Our target is a putative nucleic-acid-binding protein from Pseudomonadota bacteria.

Here is its sequence: MIGLDTNVLIRYIVQDDELQARLASDLIENQCSTENPAFINEITLCEIVWVLKRAYRYDKTVILTILKQLLSISEVCISSRTAAWAAYSDYEIGNADFSDYFIARINKKAGCPFTFTFDKKACQNGNFKLLSS

We start from this 70-residue helical minibinder: QSPGDLAARAFVVLLEQVEDPEEKEKKIRTYLKAHKNSLAAIERLLKKAREEGASEESIEMLKSFKEELQ

The predicted pose of the binder on its target:
Amino acid sequence: MIGLDTNVLIRYIVQDDELQARLASDLIENQCSTENPAFINEITLCEIVWVLKRAYRYDKTVILTILKQLLSISEVCISSRTAAWAAYSDYEIGNADFSDYFIARINKKAGCPFTFTFDKKACQNGNFKLLSS
Amino acid sequence: QSPGDLAARAFVVLLEQVEDPEEKEKKIRTYLKAHKNSLAAIERLLKKAREEGASEESIEMLKSFKEELQ
């Protein structure tokens, strides 16, 4: 099992660099399998969403489609996949960043009944509580 | 679904966000150059474009690339 960083995955998904996209495609499509998967951690998953939103300026609908497909690949092992799917659903209906929802779902799985935040948009989600005076 | 299907489907969804036809063409050319088998790559793109309900403009542009590669 080998790890993938954000840039390798962005090149694979966006295909905007001929050489690096070819190398990423060969690695993921020909050298990874369900039995010997590539590994993506929680940090990398959040970074992918951030890069697509901020650097590539893709809208939320496009980002949701990409994220759903990433979470569906069996040749890729995603750390905390169940929490990532729950965060995907929260992100679909919510107004905060994907990473906010993923943090809260990871915390909930660790036994936290809620996550404190200063982000009022995140607090529309029942996994958060607003920290105030 | 396979990783190749993921990449093709993701690319089609991103392509539909592009408004400028000249920019669409550039992105398709870059995508095809990133694959060893360009004909298989364009056929996969067309399949996913139809499944995603891509615009007729995008489908016709992909068809023209397929004709060029044959």

The site on the target is mostly helical, with a few loops. It has a largely hydrophobic patch made of Tyr12, Ile13, Ile66, Leu70 and Ile73, along with polar Gln15 and Gln69 and the acidic Glu18, Glu29 and Glu75. All the structures and outcomes we discuss are computed, not measured.

The starting design has no reliable predicted placement on the target. We compare each mutant with the parent sequence, meaning the best design so far, and every substitution is in the binder.

## Mutant 1: Arg9Leu

We begin in the first helix with Arg9Leu, and predicted binding is essentially unchanged. A positive charge gives way to a hydrophobic side chain, but neither version docks convincingly, so we keep the parent sequence.

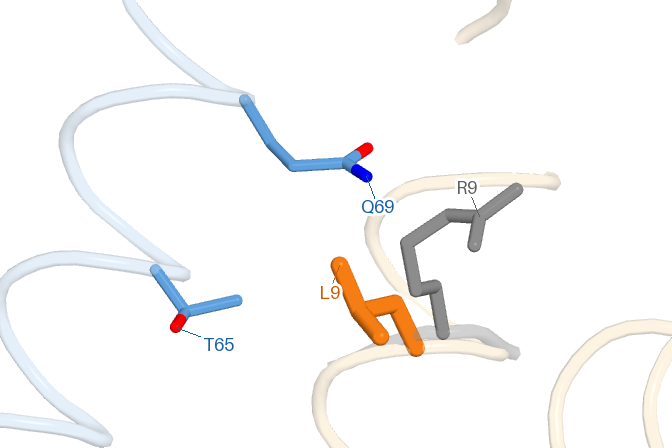
Arg9Leu, with the old side chain in gray, the new one in orange, and target residues Thr65 and Gln69 in blue. Throughout, dashed lines are the polar contacts of just the one model drawn; only those that persist from model to model count as bonds in the text.

## Mutant 2: Leu6Ile

With Leu6Ile, in the same helix, computed binding stays about level. Moving the side chain's branch closer to the backbone still leaves the binder without a dependable placement, and we set it aside.

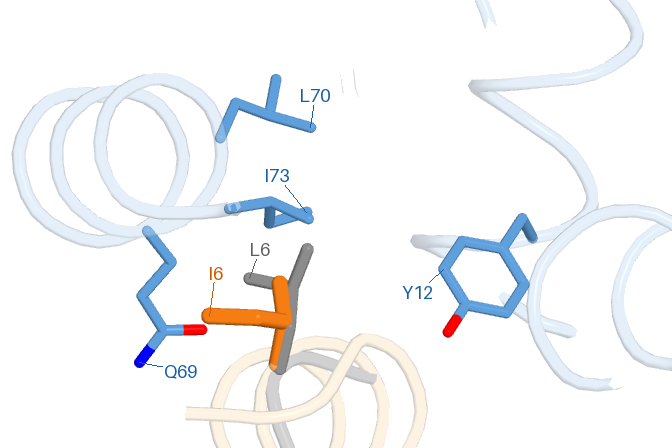
Leu6Ile, with target residues Tyr12, Gln69, Leu70 and Ile73.

## Mutant 3: Gly4Lys

Gly4Lys makes no real difference to the modelled interaction. The first helix gains a long, positively charged side chain, yet we still have no trustworthy contacts to read. The parent sequence stays.

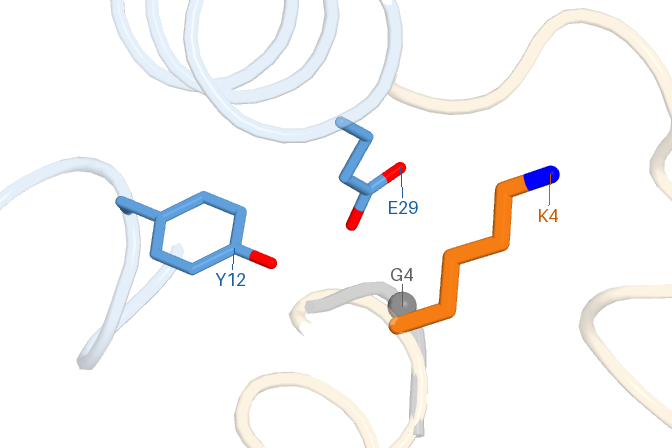
Gly4Lys, with the target's Tyr12 and Glu29.

## Mutant 4: Ala10Trp/Tyr31Leu

The pair Ala10Trp/Tyr31Leu leaves predicted binding much as it was. The first helix gains an aromatic side chain and the second loses one, but how the binder sits remains uncertain. We keep neither.

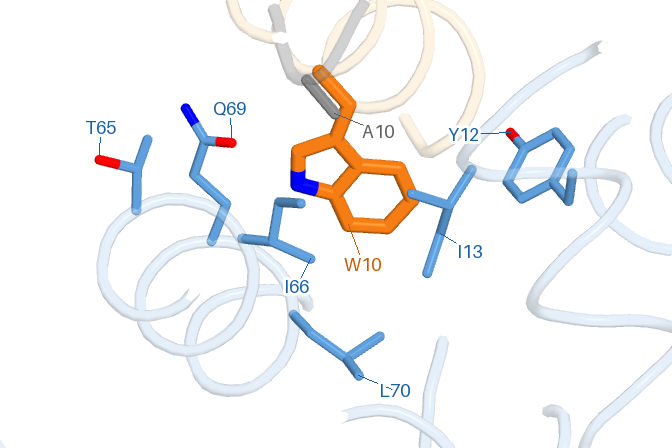
Ala10Trp, with target residues including Tyr12, Ile13, Ile66 and Leu70.

## Mutant 5: Pro3Ala

Pro3Ala gives us a far better predicted binder. For the first time the complex has a well-defined arrangement, in which the backbone of binder Ala3, early in the first helix, hydrogen bonds to the target's Tyr12 and Glu75.

Why might that happen? Proline has no backbone amide hydrogen to donate. Alanine has one, and removing the ring may also let this end of the helix approach the target. This mutant becomes the parent sequence.

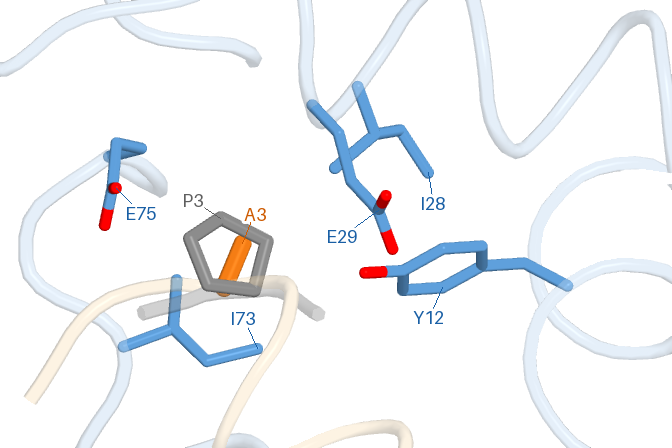
Pro3Ala, with target residues Tyr12, Ile28, Glu29, Ile73 and Glu75.

## Mutant 6: Ser2Lys/His35Asn

With Ser2Lys/His35Asn, computed binding goes down sharply. In the parent sequence, Ser2 in the opening loop only grazes target Glu75, and His35 in the second helix brushes target Ser25 and Glu29. The mutant no longer docks reliably. Such faint contacts don't explain the loss, and we can't tell which substitution causes it, so both go.

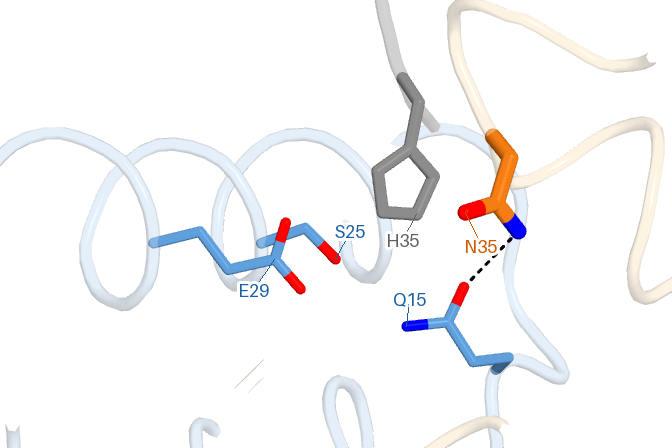
His35Asn, with the target's Gln15, Ser25 and Glu29.

## Mutant 7: Ala3Ile/Gln17Phe

Ala3Ile/Gln17Phe makes the modelled interaction much weaker. Before the change, binder Ala3 makes its backbone hydrogen bonds while Gln17, at the helix's other end, rests against target Tyr58 and Val62. Afterward there is no credible placement. Either bulkier side chain could be crowding the interface, and we drop both.

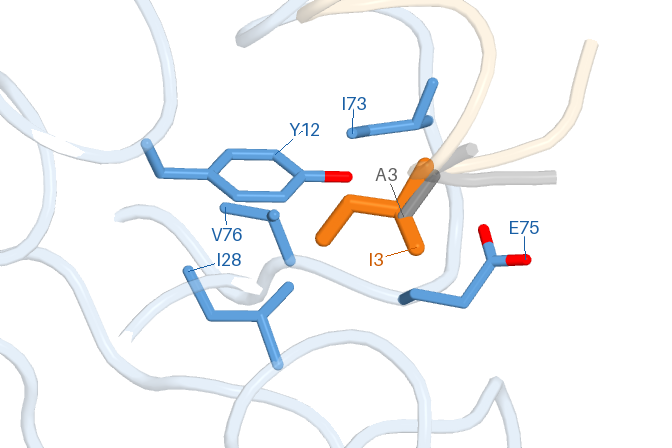
Ala3Ile, with target residues Tyr12, Ile28, Ile73, Glu75 and Val76.

## Mutant 8: Thr30Ile

Now take Thr30Ile, in the second helix: predicted binding is improved. Both side chains lie against target Glu18, so the contacts alone don't tell us why. Isoleucine may offer more nonpolar surface, or suit the helix better. We carry it forward.

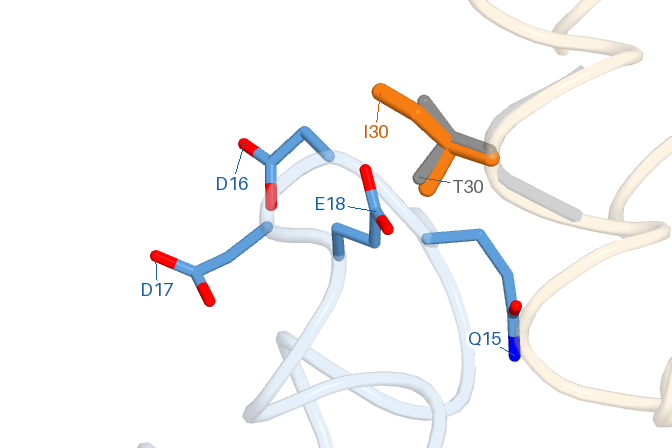
Thr30Ile, with the target's Gln15, Asp16, Asp17 and Glu18.

## Mutant 9: Gly4Ala

With Gly4Ala, computed binding goes up. Glycine only skims target Tyr12 and Glu29, whereas alanine settles against Glu29. Its methyl group may fill a small gap and steady the helix. Lysine made no difference here, but that was with Pro3 still present, so the comparison is unequal. Ala4 joins the parent sequence.

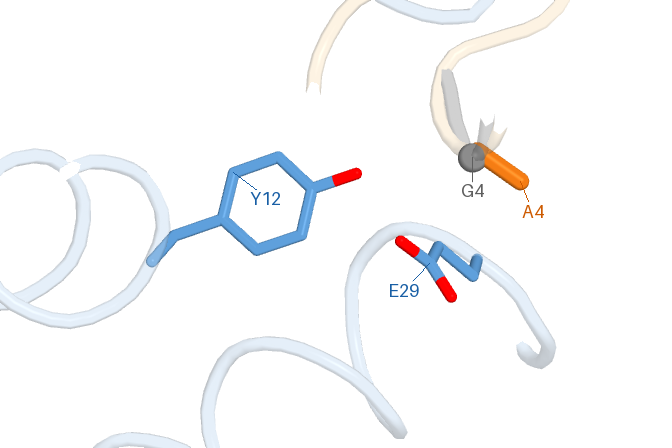
Gly4Ala, with target residues Tyr12 and Glu29.

## Mutant 10: Gln1Arg/Ile30Val

Gln1Arg/Ile30Val is a much poorer predicted binder. At the binder's N-terminus, both glutamine and arginine hydrogen bond through their backbone to target Ser74. Binder Ile30, in the current parent sequence, lightly touches the target from Gln15 to Glu18 and at Ala21, while valine sits against Glu18. These contacts don't account for so large a drop, and we keep neither substitution.

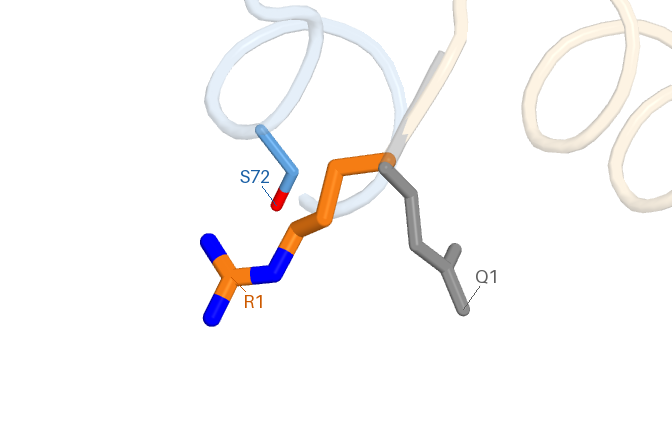
Gln1Arg, with the target's Ser72.

## Mutant 11: Ile30Thr

When Ile30Thr restores the original residue, predicted binding is greatly reduced. Threonine leans on target Glu18, in place of isoleucine's lighter, wider contact. We have now seen isoleucine preferred in both directions. Its greater nonpolar bulk may be the reason, which would also fit the valine mutant, although the contacts can't settle this. Ile30 stays.

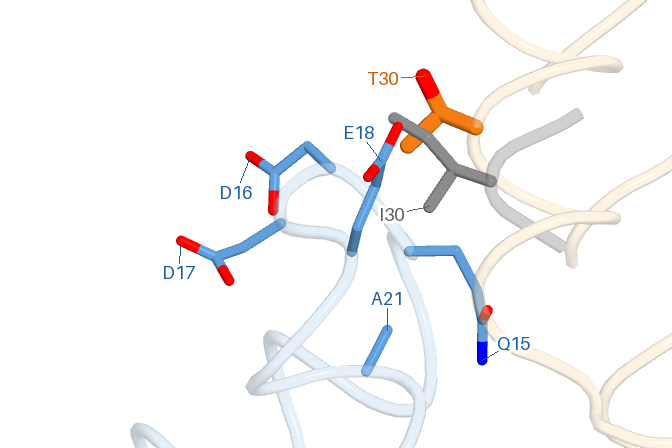
Ile30Thr, with target residues Gln15 through Glu18 and Ala21.

## Mutant 12: Leu6Phe/Met61Ile

With Leu6Phe/Met61Ile, the modelled interaction gets stronger. Binder Leu6 meets target Gln69, Ser72 and Ile73. Phenylalanine keeps Gln69 and Ile73 and reaches across the hydrophobic patch to Tyr12, Ile13, Ile66 and Leu70. Binder Gln1 also gains hydrogen bonds to target Gln69 and Ser72.

Position 61, in the binder's fourth helix, has no consistent contact with the target either way. The aromatic ring is a tempting explanation, but no mutant separates the two substitutions, and we carry both forward.

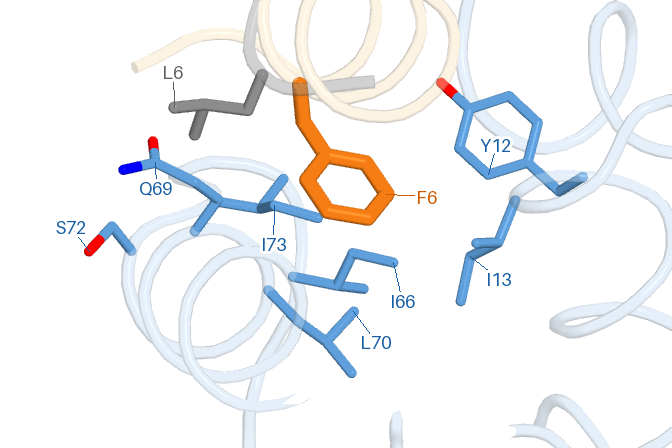
Leu6Phe, with target residues including Tyr12, Ile13, Ile66, Leu70 and Ile73.

## Mutant 13: Lys33Gln

Lys33Gln, in the second helix, reduces predicted binding. Lysine lies along target Glu18 and forms a salt bridge with it. Neutral glutamine keeps the packing but loses the bridge, which suggests that the charge matters. We retain Lys33.

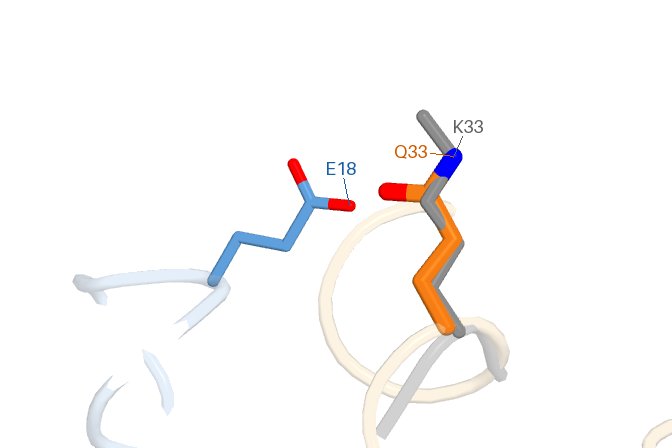
Lys33Gln, with the target's Glu18.

## Mutant 14: Phe6Met/Lys33His

For Phe6Met/Lys33His, computed binding falls steeply. Methionine still touches target Tyr12, Gln69 and Ile73 but loses Ile13, Ile66 and Leu70. Histidine stays against target Glu18, with a hydrogen bond in place of the salt bridge.

Elsewhere, binder Arg9 gains a hydrogen bond to target Gln69, and binder Val13 meets target Val62, apparently without compensating. Both substitutions may contribute to the drop, and neither is kept.

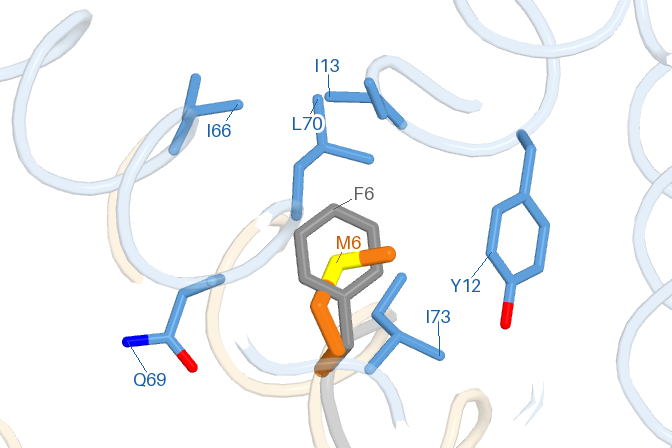
Phe6Met, with target residues Tyr12, Ile13, Ile66, Gln69, Leu70 and Ile73.

## Mutant 15: His35Arg

His35Arg leaves predicted binding about the same. In the present parent sequence, histidine hydrogen bonds to target Glu29. Arginine makes a salt bridge there and hydrogen bonds to target Gln15 and Ser25, while binder Ala34 loses its packing against target Ala21. That loss, or the cost of pinning down a flexible side chain, may cancel the gains. We stay with His35.

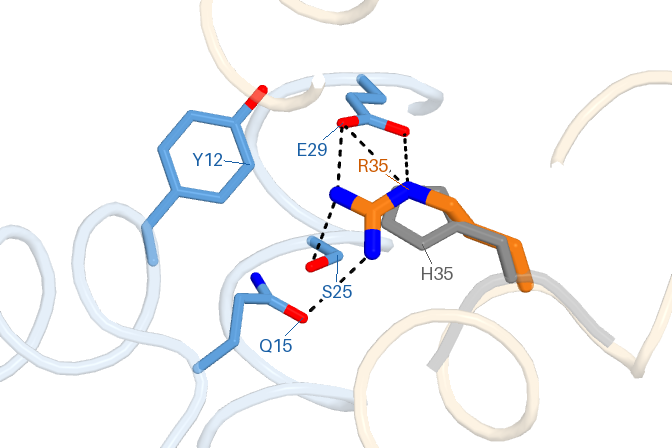
His35Arg, with the target's Tyr12, Gln15, Ser25 and Glu29.

## Mutant 16: Ala4Phe/Ala34Gly

Ala4Phe/Ala34Gly yields a poorer predicted binder. Position 4 rests on target Glu29 either way, and binder Ala3 now joins it. In the second helix, Ala34 fits against target Ala21 and Arg22, whereas glycine only grazes Arg22 and Ser25.

Packing is also lost between binder Phe6 and target Ile66, and between binder Lys33 and target Glu18. The binder may have shifted, through either substitution, and we discard both.

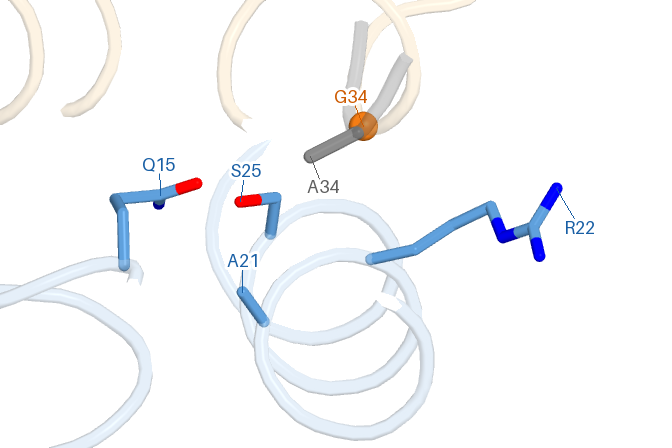
Ala34Gly, with target residues Gln15, Ala21, Arg22 and Ser25.

## What the target wants

The best design overall is mutant 12, which carries Pro3Ala/Gly4Ala/Leu6Phe/Thr30Ile/Met61Ile. It is a far better predicted binder than the start, with a confidently modelled interface.

Here is its sequence: QSAADFAARAFVVLLEQVEDPEEKEKKIRIYLKAHKNSLAAIERLLKKAREEGASEESIEILKSFKEELQ

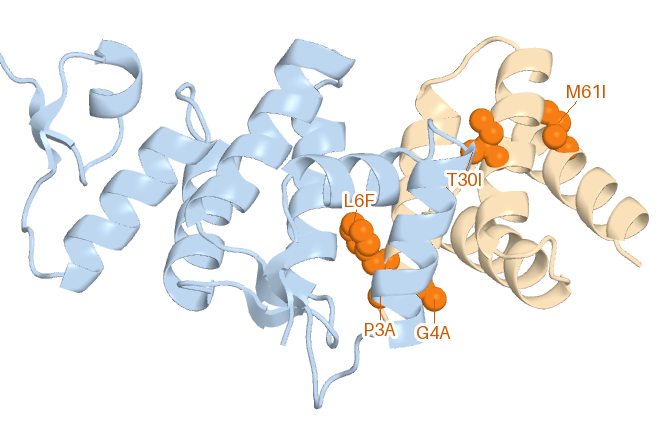
The final complex, with the target in pale blue, the binder in pale orange, and side chains that differ from the start as orange spheres.

So what do the predictions favor? At the start of the binder's first helix, they favor alanine at positions 3 and 4, with the backbone of position 3 free to bond to target Tyr12 and Glu75. Phenylalanine at position 6 appears to suit the hydrophobic patch, although it was never tested alone. Binder Gln1 adds hydrogen bonds to target Gln69, Ser72 and Ser74, while Leu14, never varied, nestles against target Ile13, Val14, Tyr58 and Ile66.

On the second helix, the predictions favor isoleucine at 30 and positively charged lysine at 33, both facing target Glu18. Binder Ala34 supplies close packing, and histidine or arginine at 35 serves about equally opposite target Glu29.

They argue against proline at 3, threonine at 30 and glutamine at 33. Evidence from paired substitutions also cautions, less firmly, against bulk at 3, 4 or 17, positive charge at 1 or 2, methionine at 6, valine at 30, histidine at 33, glycine at 34 and asparagine at 35.